# Two helices against an AlpA-family regulator

The target is a transcriptional regulator of the AlpA family from Rhodobacterales; the sequence shown may be one domain of it.

Target: MKEVTTDESPFLSVSQLAERYGVSVDCIWRWKRKGSFPKAYKLSSGCTRWRVADIQAHENTLETCFVERLDFQIAC

Starting binder: PSVRARLIAAIFEVAREMGVSLLRMISKEARIAEALMKKFREAERVLAELPSEEAQEKVSRIVDEAREDIRRILQ

In silico complex, binder last:
Amino acid sequence: MKEVTTDESPFLSVSQLAERYGVSVDCIWRWKRKGSFPKAYKLSSGCTRWRVADIQAHENTLETCFVERLDFQIAC
Amino acid sequence: PSVRARLIAAIFEVAREMGVSLLRMISKEARIAEALMKKFREAERVLAELPSEEAQEKVSRIVDEAREDIRRILQ
């Protein structure tokens, strides 16, 4: 069986995110639960998705946050 | 640029050379921070204790050493 979600879809599944980040599906669920990850949308029962735009915005901020954390830690 | 800025830039320079993703860099954050704290302190001491020209040469070597440490961490 295959998922019919493409790269052009405005949404990403948990499986697509796991593949994108090279982590397990359980890791994606853990990140969602902890709240440091973009908001998921429940499109129907058993259908949880993330907006591509929100994932891209998250990725753009990861570099900035990494630099800021290191800048602080190095100075300490 | 400041020594701290040069050390942070070195992370991205090495990662680019090695083809290492941002997520792998983040996964090694603690080890990178520890290594660069040591190099930063060493560079600050050199800048405080030596004449400007000699200090800059030694700082450049410290930054080169930091690049090697980063390579080992990201390997």

All the structures below, and every change in binding, come from computation, and no experiment has confirmed them.

## The start of each binder helix: R4 and L22

What happens when R4K, near the start of the binder's helix 1, is combined with L22N, near the start of helix 2? The first edit keeps a positive charge; the second trades a greasy side chain for a polar one. Predicted binding is greatly reduced, so the starting design remains the running best. There, R4 sits against the target's D71, I74 and A75 and forms a salt bridge with D71, while L22 rests on L62 and E63. The variant has no clear modelled pose, so its new contacts are unknown. Polar N22 probably suits greasy L62 poorly, but the pair cannot be separated.

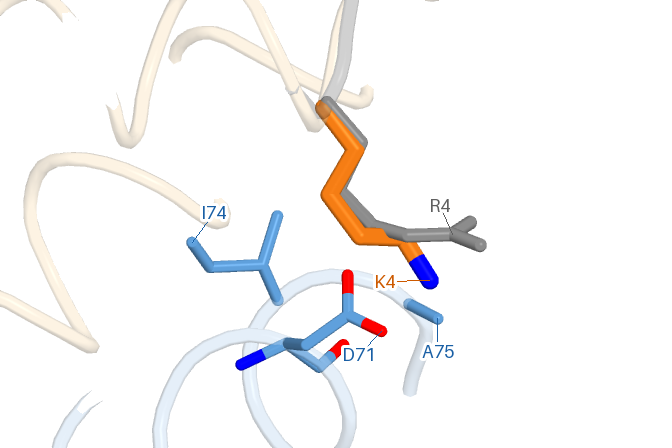
R4K laid onto the earlier design's pose, with the old side chain in gray, the new one in orange and the target's D71, I74 and A75 in blue. In every panel, a dashed line is a polar contact in that particular model; a bond that most other predictions lack is treated as absent in the text.

## The greasy faces: I11 and L36

Can the binder's hydrophobic residues be reshaped without losing their greasy character? This trial joins I11L in helix 1 to L36F in helix 2. The variant ranks far worse, and the running best is unchanged. I11 had packed against the target's F66, and L36 against I74. Neither new side chain can be placed with confidence. Since both edits stay hydrophobic, a change of shape or size may be to blame, though the contacts cannot show it.

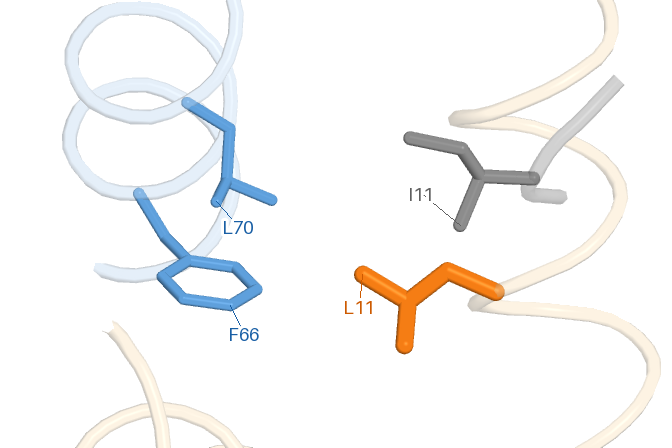
I11L, drawn with target residues F66 and L70.

## The charged pair: R4 and E29

How much rests on the two charged binder residues? R4A and E29A cut both back to a small, neutral side chain. The predicted effect is strongly negative, and the starting design stays in front. R4 had its salt bridge to the target's D71; E29, midway along helix 2, had packed on F66 and R69, with a salt bridge to R69 and a hydrogen bond to Q73. Alanine can make none of these polar contacts, which may explain the drop, but the trial does not say which loss matters more.

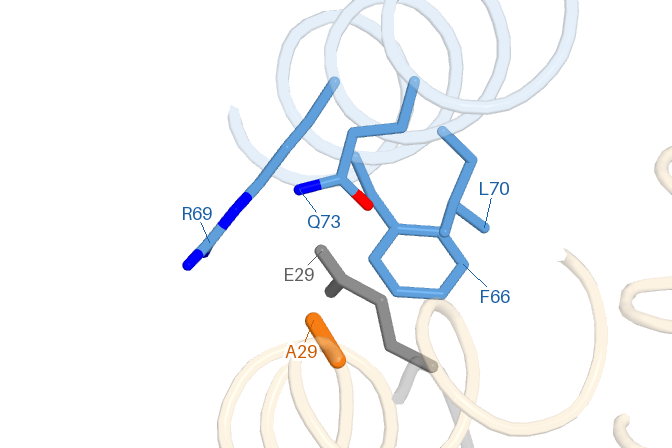
E29A, drawn with target residues F66, R69, L70 and Q73.

Could a large aromatic ring at position 29 make up for a missing one at position 12? The edits are F12G, in helix 1, and E29W. Predicted affinity falls by a large margin, so neither is carried forward. F12 had packed on the target's E63, F66 and V67, and glycine has no side chain with which to do so. W29, for its part, lacks the negative charge that had paired with R69. Either loss could plausibly hurt; no reliable pose shows what W29 touches instead.

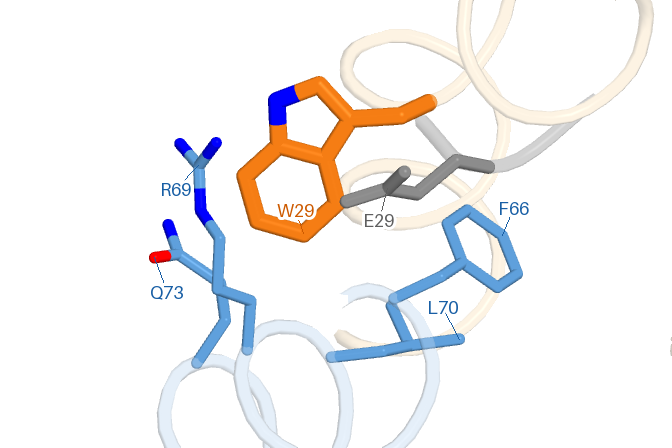
E29W, drawn with target residues F66, R69, L70 and Q73.

## The middle of helix 2: M25, I26, L23 and M37

Does the centre of helix 2 accept a ring and a subtle reshaping side by side? Here M25Y comes with I26L. The variant ranks far worse than the running best, which holds its place. Both original residues had packed on the target's F66. Tyrosine is bulkier than methionine and brings a hydroxyl, so it may fit less well beside that ring, while I26L is a much milder change. With no dependable pose, the contacts leave the cause open.

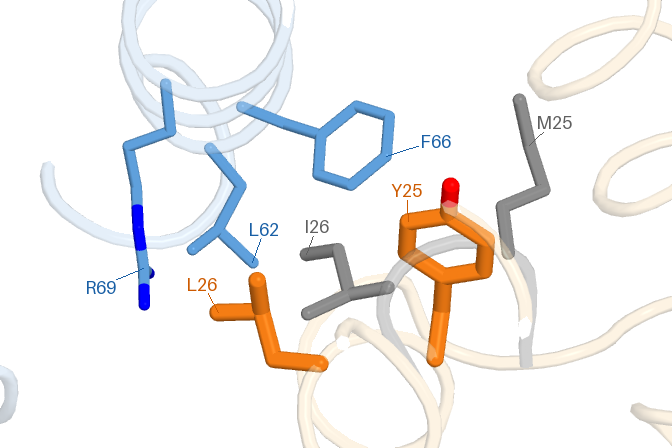
M25Y and I26L, drawn with target residues L62, F66 and R69.

What if two greasy positions on helix 2 turn polar? L23K adds a positive charge and M37S a small hydroxyl. Predicted binding is reduced, and the starting design continues as the running best. L23 had packed on the target's Y21, while M37 had only light contact with Q73, I74 and C76. The model gives no trustworthy placement for K23 or S37. Burying a charge beside Y21 is a likely cost, but M37S was made at the same time and may contribute.

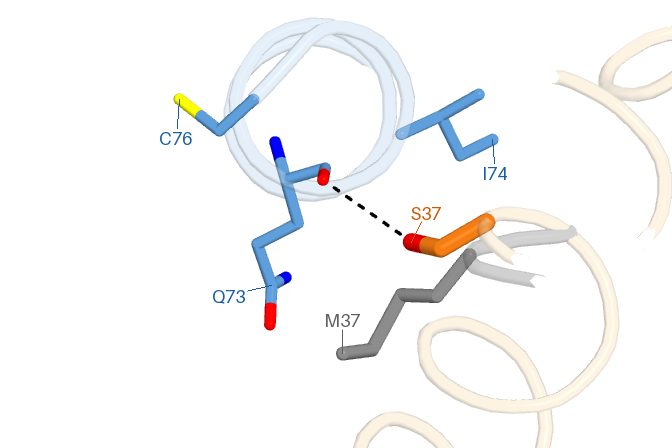
M37S, drawn with target residues Q73, I74 and C76.

## Across the helices: R4, I8 and E29

Can both charged positions become neutral yet keep some polar character? The edits are R4Y and E29Q. Together they are expected to hurt binding badly, and the running best stands. R4 had paired with the target's D71, and E29 with R69 while also hydrogen-bonding to Q73. Tyrosine and glutamine can still form hydrogen bonds, but neither carries the charge a salt bridge needs. That may account for the result, though no firm pose confirms it.

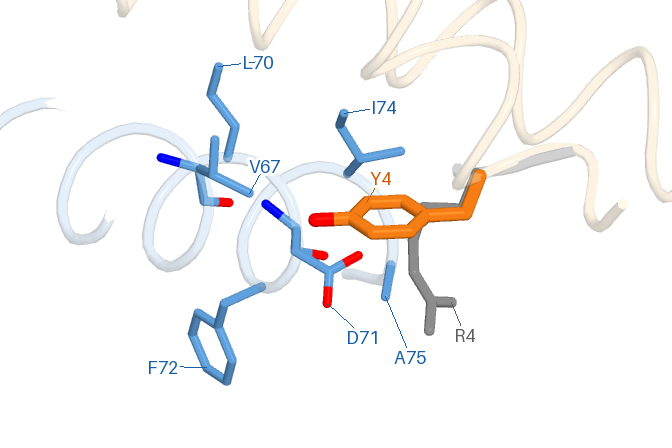
R4Y laid onto the earlier design's pose, with target residues V67, L70, D71, F72, I74 and A75.

What do a shorter polar residue and a larger greasy one do near the start of helix 1? This trial combines R4N with I8F. It ranks far worse, leaving the starting design in the lead. R4 had reached the target's D71, I74 and A75; I8 had packed on V67 and D71. N4 is shorter and uncharged, and F8 is bulkier than the isoleucine it replaces. Both could disturb the fit, but the variant's contacts are unresolved and the two effects cannot be told apart.

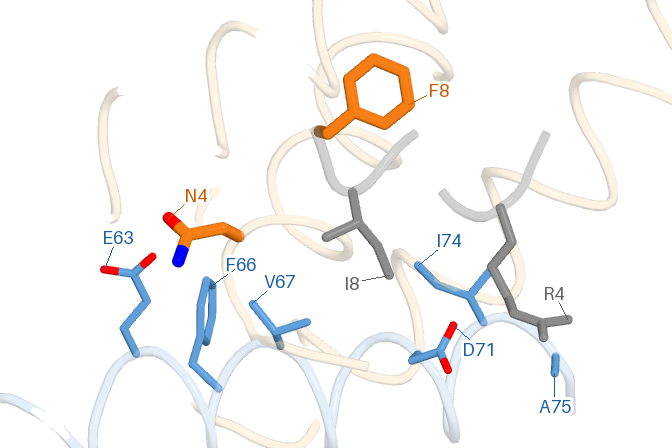
R4N and I8F laid onto the earlier design's pose, with target residues E63, F66, V67, D71, I74 and A75.

## The Y21 and L62 side: L23 and L22

Does arginine, with its broader charged group, do well at position 23? L23R is tried alongside M37S. The predicted effect is negative, so the running best does not change. The leucine had packed on the target's Y21, and M37 had made only slight contact near the target's end. As with lysine at this position, a positive charge probably replaces greasy packing at a cost. M37S is again present, however, so L23R cannot take all the blame.

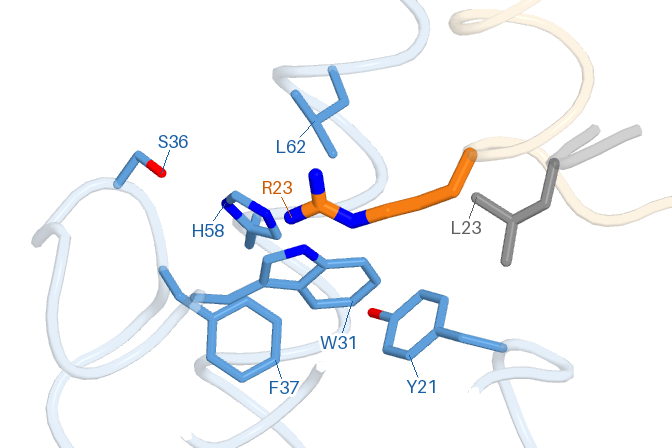
L23R, drawn with target residues Y21, W31, S36, F37, H58 and L62.

What if both edits keep the surface hydrophobic but alter its bulk? F12W enlarges the ring on helix 1, and L22M puts a more flexible side chain on helix 2. Predicted affinity falls sharply, and the starting design is kept. F12 had packed on the target's E63, F66 and V67, and L22 on L62 and E63. Tryptophan may be too large for this spot, but the contacts of W12 and M22 are not resolved, so that remains a guess.

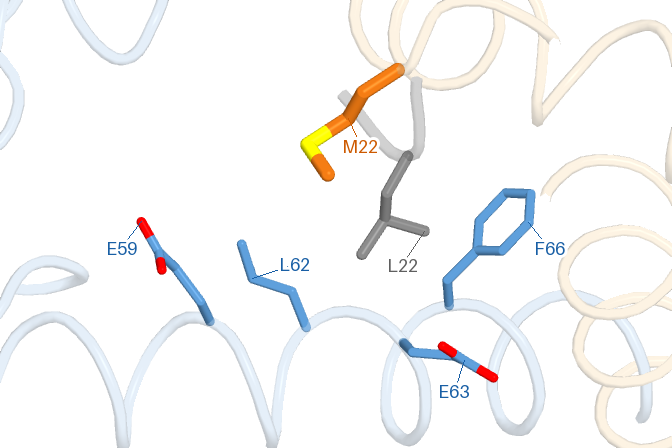
L22M laid onto the earlier design's pose, with target residues E59, L62, E63 and F66.

Can the same area take a charge on one helix and a much smaller side chain on the other? The edits are I11K and L22A. The variant ranks far worse, and again the running best stays put. I11 had packed on the target's F66; lysine brings a positive charge to that greasy contact. L22 had packed on L62 and E63, where alanine offers much less surface. Both changes plausibly weaken hydrophobic packing, and the trial does not separate them.

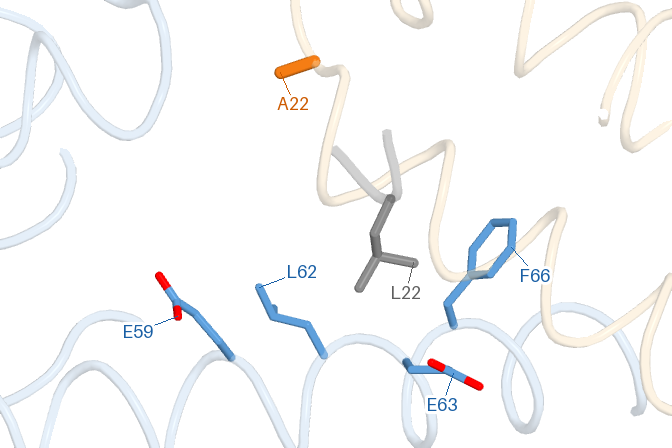
L22A laid onto the earlier design's pose, with target residues E59, L62, E63 and F66.

## The aromatic positions: F12 and F40

How do two modest changes on helix 2 fare, one removing a charge and the other adding a hydroxyl? They are E29Q and F40Y. Predicted binding is reduced, though not drastically, and the starting design is retained. Q29 is close in size to E29 but cannot form the salt bridge with the target's R69. Y40 brings a polar group to a position that had packed on I74 and A75. Either may carry a cost, and no settled pose helps to choose between them.

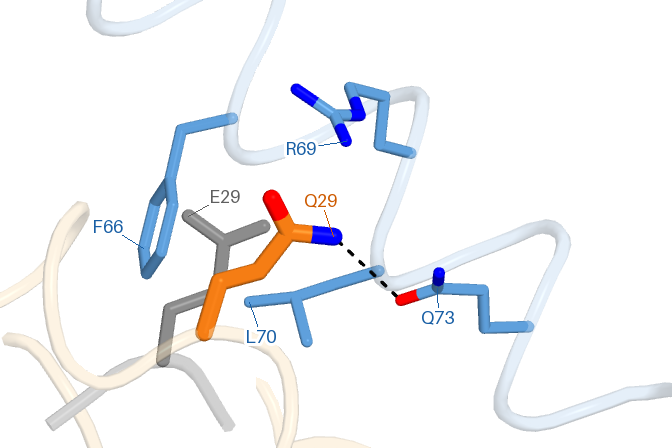
E29Q, drawn with target residues F66, R69, L70 and Q73.

Can both phenylalanines give way to smaller, non-aromatic residues? F12V and F40L are made together. The predicted effect is strongly negative, so the running best keeps both rings. F12 had packed on the target's E63, F66 and V67, and F40 on I74 and A75. Valine is considerably smaller than phenylalanine and may leave part of the first site unfilled. Leucine at 40 could also contribute, and the model offers no clear view of either.

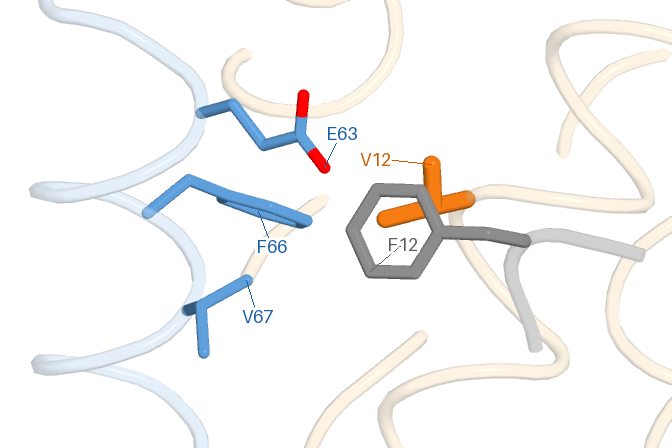
F12V, drawn with target residues E63, F66 and V67.

Would tyrosine serve at both positions 4 and 12 of helix 1? R4Y gives up a charge, whereas F12Y keeps the ring and adds a hydroxyl. The pair ranks far worse, and the starting design remains the one to beat. R4's salt bridge with the target's D71 is not available to tyrosine, and a hydroxyl may be unwelcome where F12 had packed on F66 and V67. The new contacts cannot be read, so these reasons stay tentative.

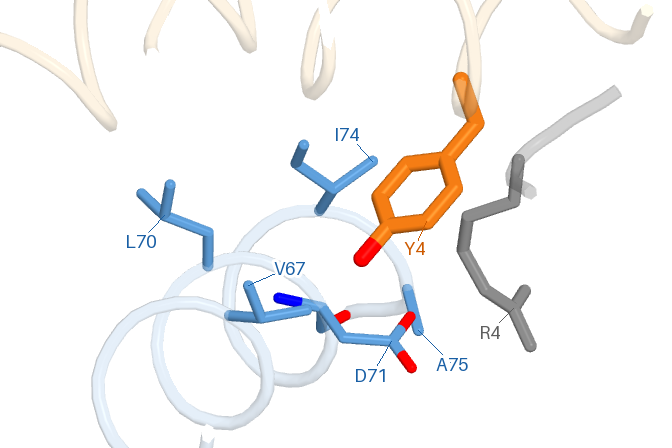
R4Y, drawn with target residues V67, L70, D71, I74 and A75.

## The centre of the contact: F66 and its neighbours

What do small changes of shape do here, with every side chain still greasy? I11V trims helix 1 slightly, and L22I swaps leucine for its isomer on helix 2. Predicted binding is greatly improved, and this variant becomes the running best. V11 now makes only light contact with the target's F66, but I22 touches E59 and F66 as well as L62 and E63. Elsewhere, the binder's I8 gains L70, and L23 gains W31. The wider hydrophobic contact may explain the gain, though the two edits share the credit.

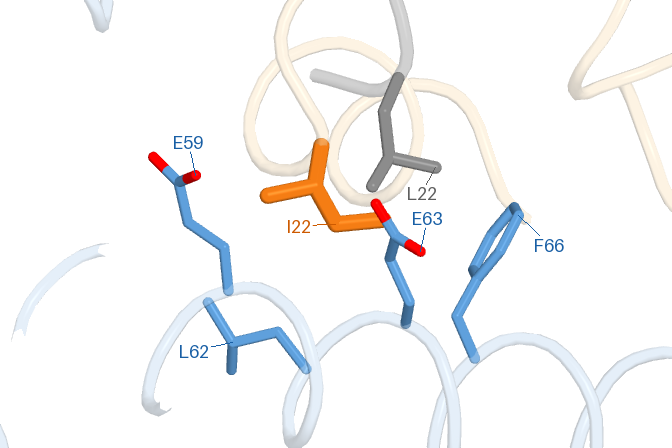
L22I, drawn with target residues E59, L62, E63 and F66.

With those edits in place, can positions 12 and 23 also change? F12L removes a ring, and L23V shortens a side chain. The variant ranks better, so both edits are carried forward. Yet L12 keeps the target's E63 and V67 while losing F66, and V23 keeps Y21 while losing W31. The listed contacts shrink rather than grow, so they do not explain the gain. A better fit of the smaller side chains is possible, but unproven.

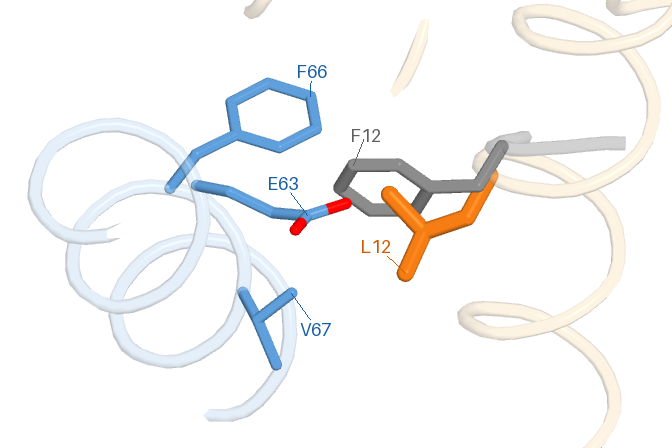
F12L, drawn with target residues E63, F66 and V67.

## The I74 end: R4, L36 and F40

Can isoleucine stand in at both R4 and F40? R4I gives up a charge and F40I a ring. Predicted binding is essentially unchanged, so the running best stays as it is. I4 loses the salt bridge with the target's D71 but still packs on I74 and A75, and I40 still packs on I74. The retained greasy contacts may offset what is lost, or one edit may compensate for the other.

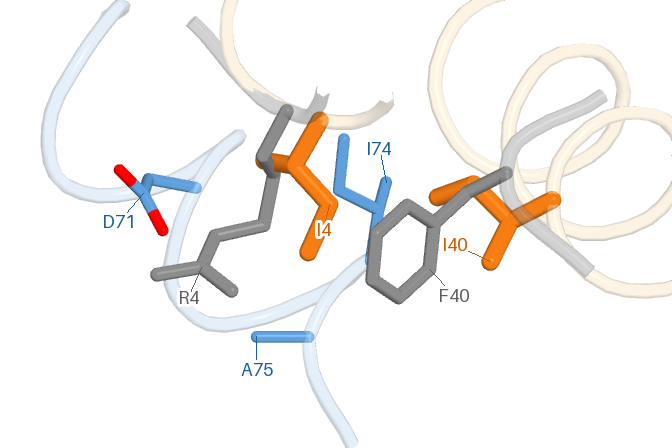
R4I and F40I, drawn with target residues D71, I74 and A75.

Does more aromatic bulk help at this end? L36F and F40W enlarge two neighbouring parts of helix 2. The variant ranks worse, and neither edit is kept. F36 holds the target's I74 and gains L70, while W40 keeps I74. Elsewhere, the binder's S21 gains Y21 and I32 gains F66, but R4 loses A75, I8 loses I74 and I26 loses F66. The added bulk may disturb neighbouring contacts enough to outweigh what it gains.

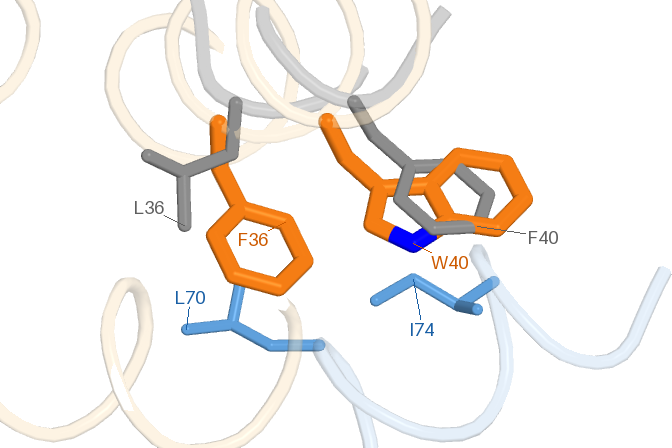
L36F and F40W, drawn with target residues L70 and I74.

The overall best is therefore the design carrying I11V, L22I, F12L and L23V, which ranks far better than the start in the predictions.

Final binder: PSVRARLIAAVLEVAREMGVSIVRMISKEARIAEALMKKFREAERVLAELPSEEAQEKVSRIVDEAREDIRRILQ

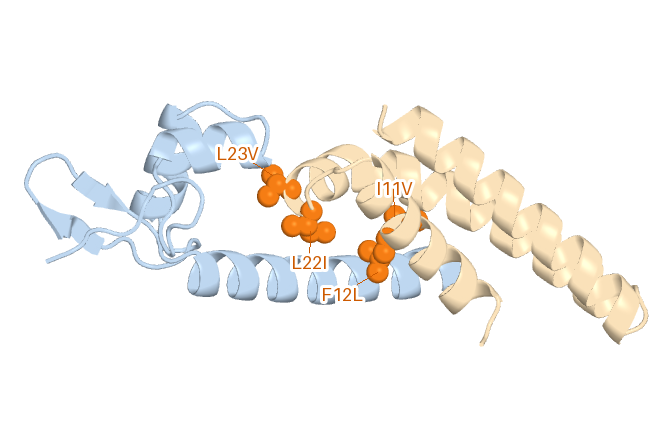
The whole final complex, with the target in pale blue, the binder in pale orange and the side chains that differ from the start as orange spheres.

## What this target wants from a binder

The predictions favor a two-helix greasy surface against the target's F66, V67, L70 and I74, with charges placed at its edge. Fit seems to matter as much as greasiness. At binder positions 11 and 22, valine and isoleucine do well together, while the other pairings tried there, including hydrophobic ones, do not. Leucine at 12 and valine at 23 are favored in that setting. Lysine or arginine at 23, facing the target's Y21, looks best avoided, though both were tried only with M37S.

E29 is worth keeping: it pairs with the target's R69 and hydrogen-bonds to Q73, and every variant that replaces it ranks worse, always with a second edit present. R4 is less clear. Its salt bridge with D71 looks useful, and most replacements come with large losses, yet isoleucine is tolerated in the improved design when joined to F40I.

Near I74, moderate greasy side chains at 36 and 40 are the safer choice, and extra aromatic bulk is not favored. M25, I26 and I8 are also best left as they are, since the only changes tried there accompany large predicted losses, although none was tested alone.